The starting design is a 65-residue minibinder, modelled with its second and third helices lying against translation initiation factor IF-3 from the Parcubacteria group.

Target: MTKNINTSKNLRINRAIKSDPIFLIDQLNQIHKSLALSEAQQMAIAAGLDLVEVNPTSQPPVCKILDYGQYLYSINRQQQTARQKSKKVELKNIRLTFKIGKGDILTRQKQATKFIERGDIVRVELFLRGREKEHGDLAKKIVEDFVATMPIAVKIDQPTLRKGPTISTQFSKK

Starting binder: SDAKVDALERQIREAPLTIFQRKMLLDMLKAVRQSPGAQEEGRKFLMGILPGQMDEYAREQAANQ

Computed backbone of the complex, before any changes:
């Protein structure tokens, strides 16, 4: 249960509002910076809408003329969309070669670190060429050492494995 | 002016706020942009309440941790 959902509490509406005067945003999005409560209530009734105390803690409190049910619905939709966006994870490929040098390893590890820190999954691939295909165990060690010497802690999502000429692993933020 | 309102929008979008608080403040800012006779006063009002909203957010985070 998230704090944001639990703090979306019951707002005071219509006759439950006790504050006077109020800061009003009317149904046409016009501001009335210090309006008598009774006048705001009459405006909401005349518009066939609700008067909602959207911010009770300010001085004066902020009220808005709107359809309360639609307002709550729109907040719930925004919360659901934000949760979906925060779960968007991308897969980023980083390629190694059998003869990769130490400097290139460090450069690619820095790149992988950037991806991991922003929540992405990293796949490291080593493609074997010609006679290199005979040294799959060494290639597997190159890939495993790449992950093991990463400058940040990571979680292995797919263990190192060979598929044809390619040796790969997947890892993400721990 | 428009530049001051744009700066306030950035502050609201970047501030530590709940989704509810942010929507409410951005809705108020929209009304400020659409109220040319009261834009400066509306902006100053929003500037005045933003710190209190961040304080309320911080208290809620602490209470749930």
């Amino acid at each position: 249960m998230t704090k944001n959902i639990n703090t979306s509490k019951n707002l005071r509406i219509n006759r439950a509002i006790k504050s006077d005067p109020i800061f009003l945003i009317d149904q046409l999005n016009q501001i009335h910076k210090s309006l008598a409560l009774s006048e705001a209530q009459q405006m909401a009734i005349a518009a066939g809408l609700d008067l909602v105390e959207v911010n009770p803690t300010s001085q004066p409190p902020v009220c808005k003329i709107l359809d309360y049910g639609q307002y709550l619905y729109s907040i719930n939709r925004q919360q659901q969309t934000a949760r979906q966006k925060s779960k968007k994870v991308e897969l980023k490929n980083i390629r190694l070669t059998f003869k990769i040098g130490k400097g290139d390893i460090l450069t690619r590890q820095k790149q992988a670190t950037k991806f991991i820190e922003r929540g992405d999954i990293v796949r490291v691939e080593l493609f074997l060429r010609g006679r290199e295909k005979e040294h799959g165990d060494l290639a597997k060690k190159i890939v495993e050492d790449f992950v093991a010497t990463m400058p940040i802690a990571v979680k292995i999502d797919q263990p190192t494995l060979r598929k044809g000429p390619t040796i790969s692993t997947q890892f993400s933020k721990k | 002016s428009d530049a001051k309102v744009d700066a306030l929008e950035r502050q609201i979008r970047e501030a530590p706020l709940t989704i509810f608080q942010r929507k409410m403040l951005l809705d108020m800012l929209k009304a400020v942009r659409q109220s040319p006779g009261a834009q400066e006063e509306g902006r100053k009002f929003l500037m005045g309440i933003l710190p209190g909203q961040m304080d309320e957010y911080a208290r809620e985070q602490a209470a749930n941790q």

On the binder's helix 2, I19, F20 and K23 lean on the target helix bearing Y71, I75 and Q79. Further along, M24, M28 and A31 cover target strand residues, including F23, I25, V54 and V62, while helix 3 brings F45 to the same surface. Salt bridges join binder D27 and E41 to target K64 and K33, respectively. Every structure and change in binding here is computed rather than measured.

## Mutant 1

With M24Q/M28F/I49K, the binder is predicted to bind worse than the starting design, our current lead. M24 packs on target V54 and N55, M28 on F23, I25 and V62, and I49 on S58. The mutant has no reliable pose, so I can only suspect that added polarity and bulk disturb this packing.

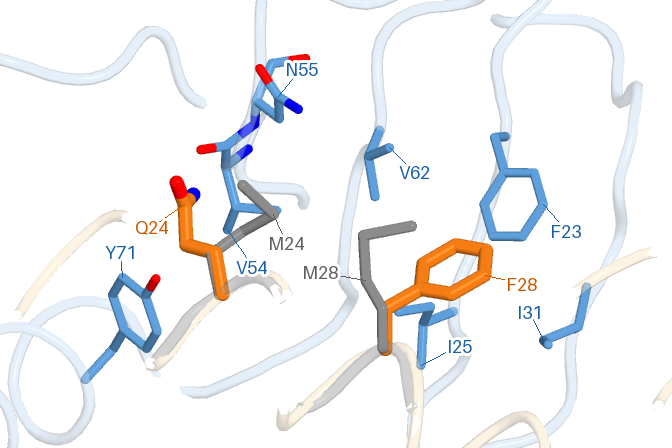
M28F and M24Q, laid onto the earlier pose near target F23, I25, V54 and V62, with old side chains gray, new ones orange and target residues blue. The close-ups each come from a single predicted structure, whose polar contacts are dashed; the text counts only contacts that most of the models share.

## Mutant 2

Next comes F20M/F45V, predicted to bind about as tightly as the current lead. M20 keeps target L11 and I75 but loses Y71, and V45 keeps F23 while giving up P60 and V62. The pose shifts, bringing binder A38 onto target I31 and binder I49 onto target N55, which may compensate.

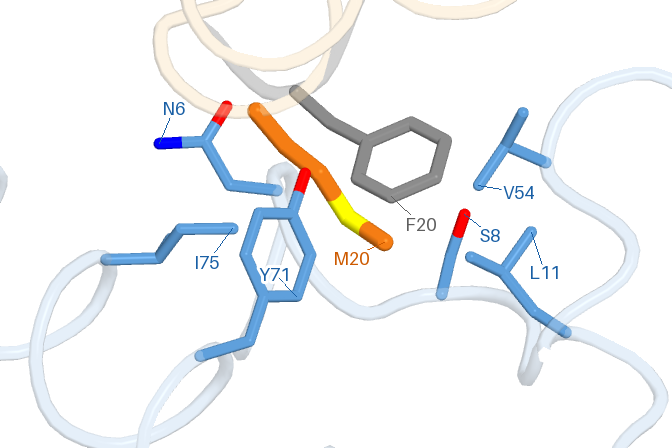
F20M beside target L11, Y71 and I75.

## Mutant 3

Once M28F/F45N is present, the binder's modelled hold loosens. Both original side chains pack on target F23 and V62, and no convincing pose remains. Plausibly a rigid ring fits poorly where methionine can bend, or asparagine is too polar for this patch.

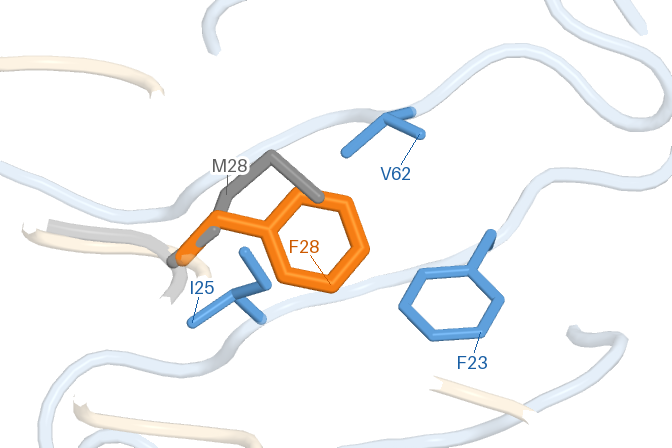
M28F near target F23, I25 and V62.

## Mutant 4

K23L/Q53E leaves predicted affinity about unchanged. L23 still packs on target I75, exchanging Y71 for Q78, and E53 hydrogen-bonds to target N55 where Q53 reaches T57. Each position finds another partner, which may explain the even result.

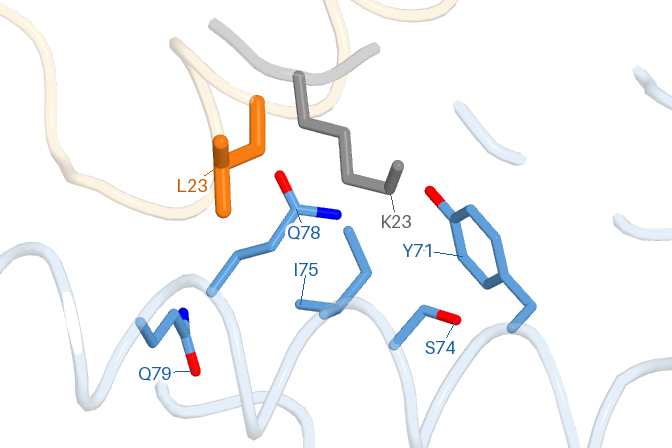
K23L near target Y71, I75 and Q78.

## Mutant 5

With F45S/Q65W in place, computed binding is weaker than for the current lead, and the pose is uncertain. Serine is too small to cover target F23, P60 and V62 as F45 does. Binder Q65 has no steady contact to lose, so I suspect F45S, though the tryptophan could contribute.

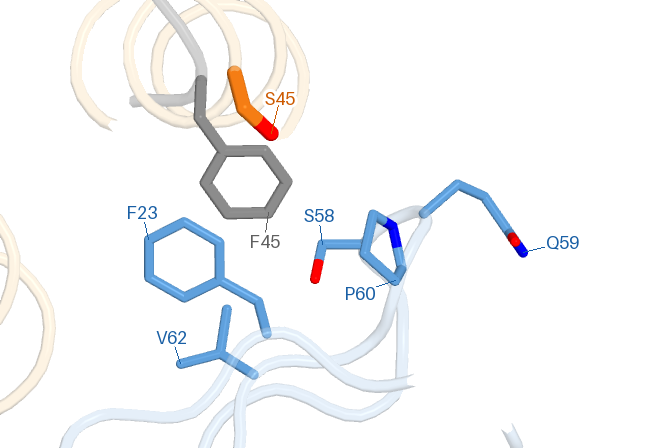
F45S, laid onto the earlier pose near target F23, P60 and V62.

## Mutant 6

If we apply A31Q/E56V/E60I, predicted binding goes down. Binder A31 packs on target I25 and I31, whereas binder E56 and E60 only graze target T57 and K3. Glutamine may crowd the alanine's site, but without a dependable pose that remains a guess.

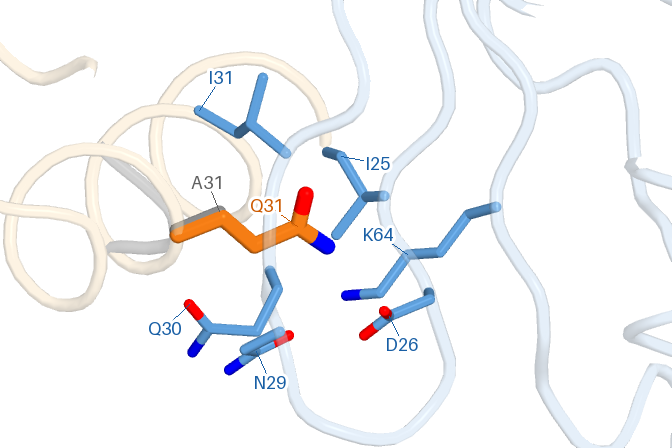
A31Q, laid onto the earlier pose near target I25 and I31.

## Mutant 7

As for Q34I/F45L, the modelled binder does about as well as before. I34 still packs on target N29 but loses the hydrogen bonds to N29 and Q30, and L45 retains only target F23. Binder A38 settles onto target I31 and K33, perhaps offsetting those losses.

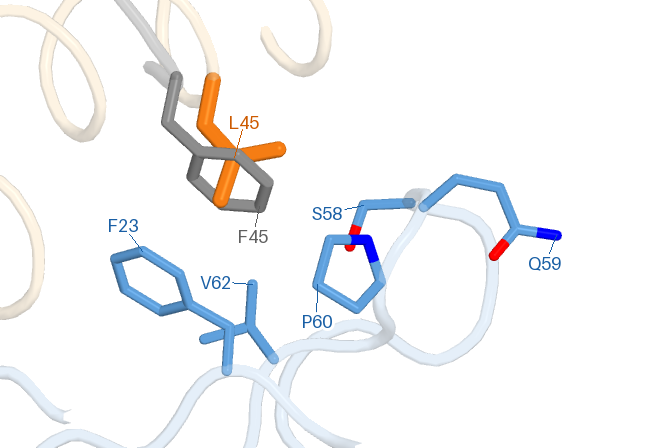
F45L near target F23, P60 and V62.

## Mutant 8

The Q53E/E60D mutant is expected to bind about as tightly as the current lead. E53 again swaps a hydrogen bond to target T57 for one to N55, and the shorter D60 gives up only a glancing touch on target K3. Little of substance seems to change.

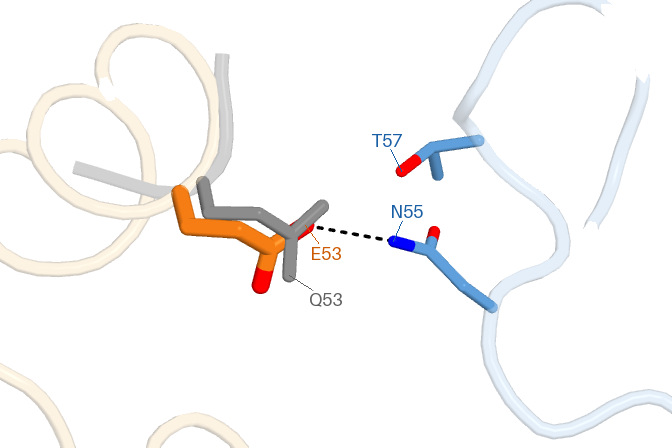
Q53E beside target N55 and T57.

## Mutant 9

With D27Y/F45H/E60S present, the predicted grip slackens and no trustworthy pose emerges. Tyrosine cannot reproduce D27's salt bridge to target K64, and histidine offers a more polar ring to target F23, P60 and V62. Either could be costly, while binder E60 has little contact to lose.

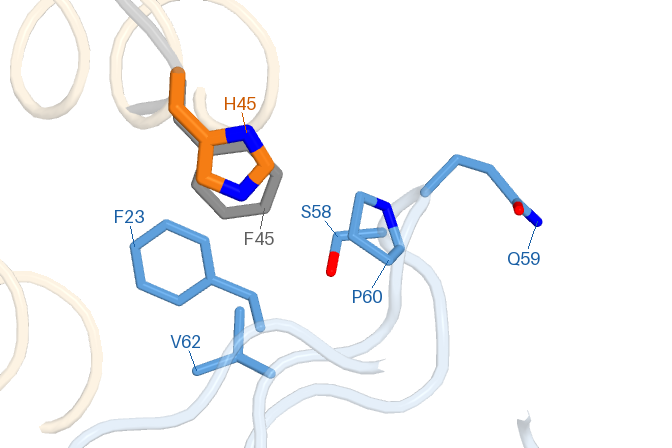
F45H, laid onto the earlier pose near target F23, P60 and V62.

## Mutant 10

Q53L/E56P makes the binder less sticky in the model, leaving its placement unclear. Leucine cannot supply Q53's hydrogen bond to target T57. E56 scarcely meets that residue, but proline lacks a backbone NH and may disrupt the binder's helix 3.

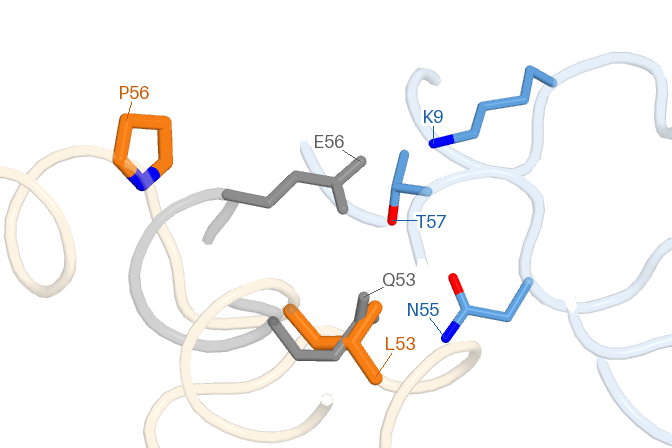
Q53L and E56P, laid onto the earlier pose near target N55 and T57.

## Mutant 11

With T18Y/M28W/F45I, predicted binding is weaker than for the current lead, again without a settled pose. Binder T18 has no regular partner, while M28 and F45 share target F23 and V62. Since valine and leucine are tolerated at 45 in other mutants, the bulky tryptophan is my main suspect.

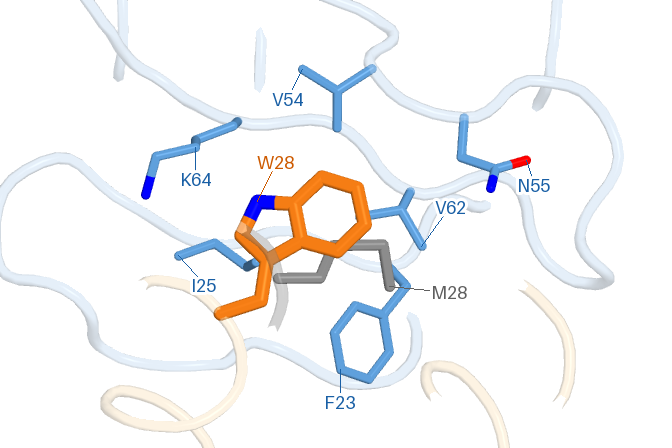
M28W near target F23, I25, V54 and V62.

## Mutant 12

If A31V/Q34A is introduced, computed binding falls and the pose is unresolved. Valine adds a branch where A31 meets target I25 and I31, and alanine removes Q34's side-chain hydrogen bond to target N29. Q34I loses that bond without evident cost, so crowding at 31 or lost packing at 34 seems likelier.

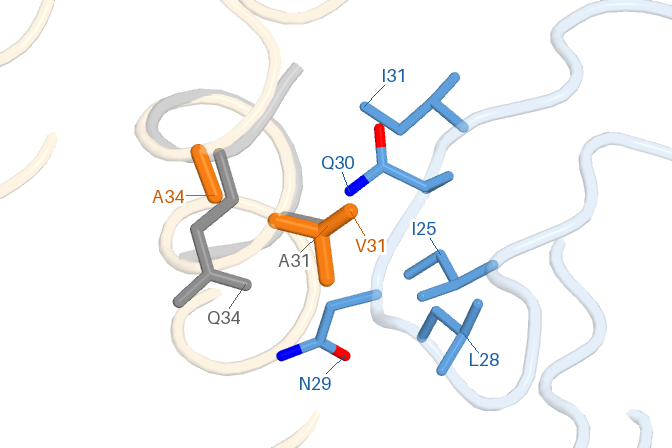
A31V and Q34A, laid onto the earlier pose near target I25, N29 and I31.

## Mutant 13

For A31E/E41Y/E60I, the prediction is poorer binding, with no credible pose. Glutamate would put a charge against target I25 and I31, tyrosine forfeits E41's salt bridge to target K33, and binder E60 is peripheral. Every enlargement of A31 so far accompanies a loss, though never as a lone substitution.

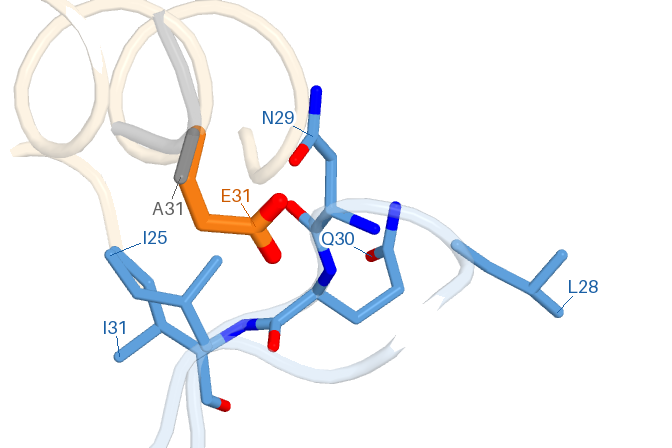
A31E, laid onto the earlier pose near target I25 and I31.

## Mutant 14

We now evaluate F20M/G42D, which is predicted to bind far more tightly and becomes the current lead. G42 has no steady contact, whereas D42 packs on target F23, I31 and K33. M20 keeps target Y71 and I75 but leaves L11. The pose shifts: binder Q21 hydrogen-bonds to target S8, and binder M24 trades target N55 for Y71.

Aspartate may fill unused space, with its charge suited to the nearby lysine. F20M brings no gain alongside F45V, which points toward G42D or the pairing, but neither substitution is tested alone.

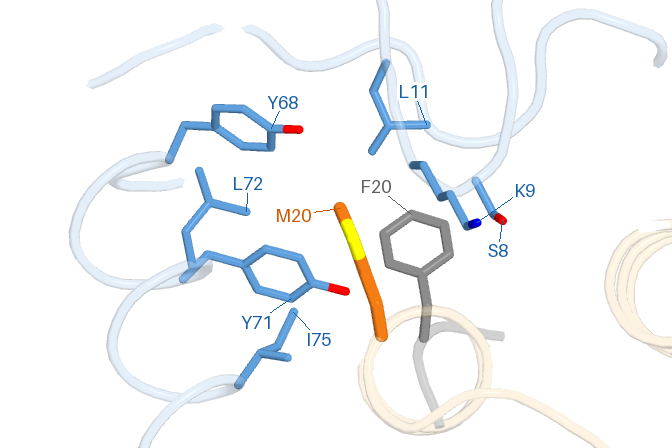
F20M near target L11, Y71 and I75.

## Mutant 15

Once T18E/K23Q/M24I is added, the predicted hold tightens, making this the current lead. I24 keeps target V54 and the backbone hydrogen bond with Y71, while its packing moves from Y71 to L11. Q23 packs on target Y71 and I75 as the lysine does, and E18 now brushes target S8 and K9.

Binder D27 gains packing and a hydrogen bond with target Y71, although binder Q21 loses its bond to S8. A better fit around the tyrosine may explain the gain, but the credit belongs to the substitutions together.

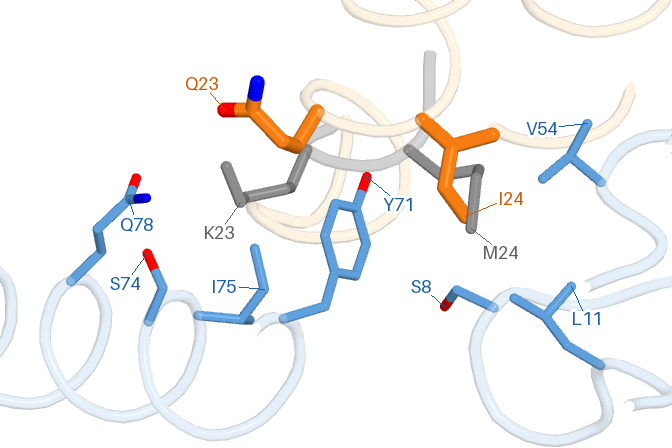
M24I and K23Q near target L11, V54, Y71 and I75.

## Mutant 16

I24L/K30H/L46I renders the binder far less sticky in the model, so the current lead stands. L24 keeps target L11 but trades V54 for Y71, and binder D27 stops packing on that tyrosine. H30 still only skims target N29, and I46 still meets target F23 and V62. Branching at 24 may matter, but these modest changes hardly explain so large a drop.

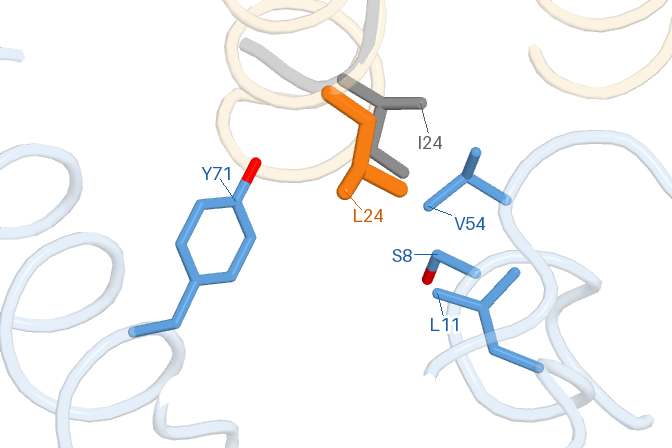
I24L near target L11, V54 and Y71.

## Mutant 17

With Q21K/F45S in place, predicted binding is much weaker than for the current lead. F45 covers target F23, Q59, P60 and V62, whereas S45 merely grazes F23 and K33. Binder D42 also loses target F23, and binder D27 its packing on Y71. K21 gains a hydrogen bond to target T7, apparently poor compensation for uncovering the hydrophobic patch.

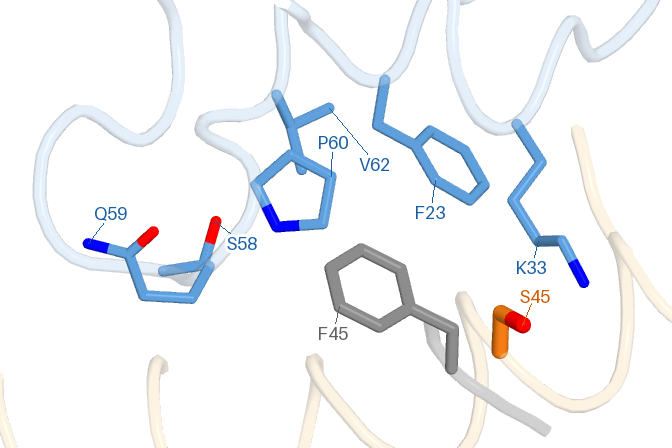
F45S near target F23, Q59, P60 and V62.

## Mutant 18

If E18D/Q39Y is applied, computed binding drops sharply. D18 lightly touches target K9 but no longer S8, and Y39 just reaches target I31, where Q39 has no steady contact. These local changes explain little. Binder D27, however, loses both its packing and its hydrogen bond with target Y71, which suggests an indirect effect.

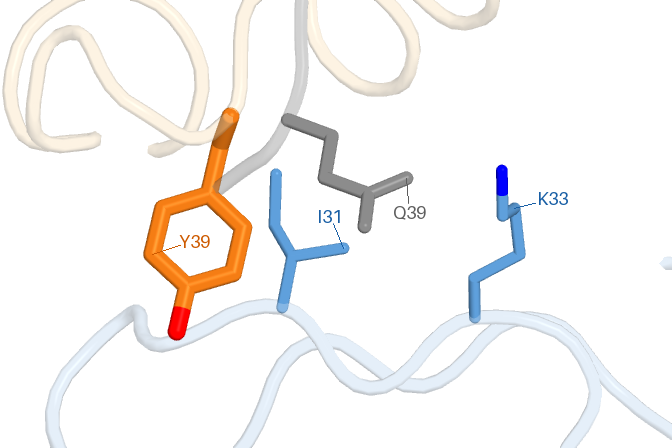
Q39Y near target I31 and K33.

## The resulting design

The best design is mutant 15, carrying T18E/F20M/K23Q/M24I/G42D. It has a confidently modelled interface and is predicted to bind far better than the start.

Final binder: SDAKVDALERQIREAPLEIMQRQILLDMLKAVRQSPGAQEEDRKFLMGILPGQMDEYAREQAANQ

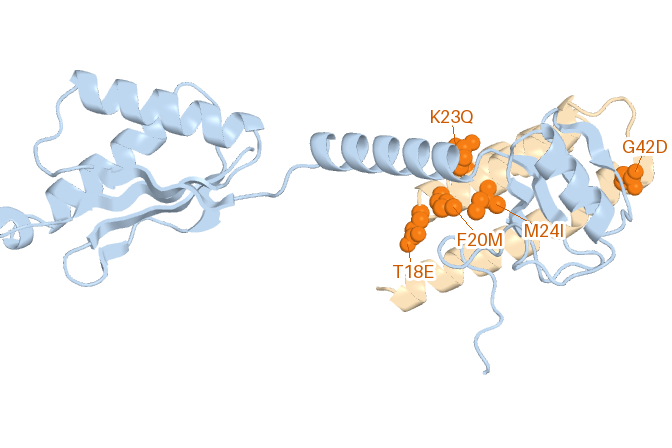
The whole final complex, with the target pale blue, the binder pale orange and side chains that differ from the start as orange spheres.

## What this target wants

The predictions favor covering both the target's helix and its hydrophobic strand surface. Against the helix, binder I19 and M20 supply nonpolar packing, Q23 lies on target Y71 and I75, and the branched I24 reaches target L11 and V54. Binder D27 seems worth preserving, since its packing on target Y71 disappears in every steep loss.

Over the strands, the models favor flexible methionine at binder 28, small alanine at 31, aspartate rather than glycine at 42, and hydrophobic residues at 45 and 46. Phenylalanine at 45 covers the most, though valine and leucine are tolerated in the starting background. At the edge, binder 53 suits a hydrogen-bonding side chain, either glutamine or glutamate.

The predictions argue against aromatic bulk at 28, larger residues at 31, polar residues at 45 and proline within helix 3. Because every mutant combines substitutions, each of these preferences remains an inference.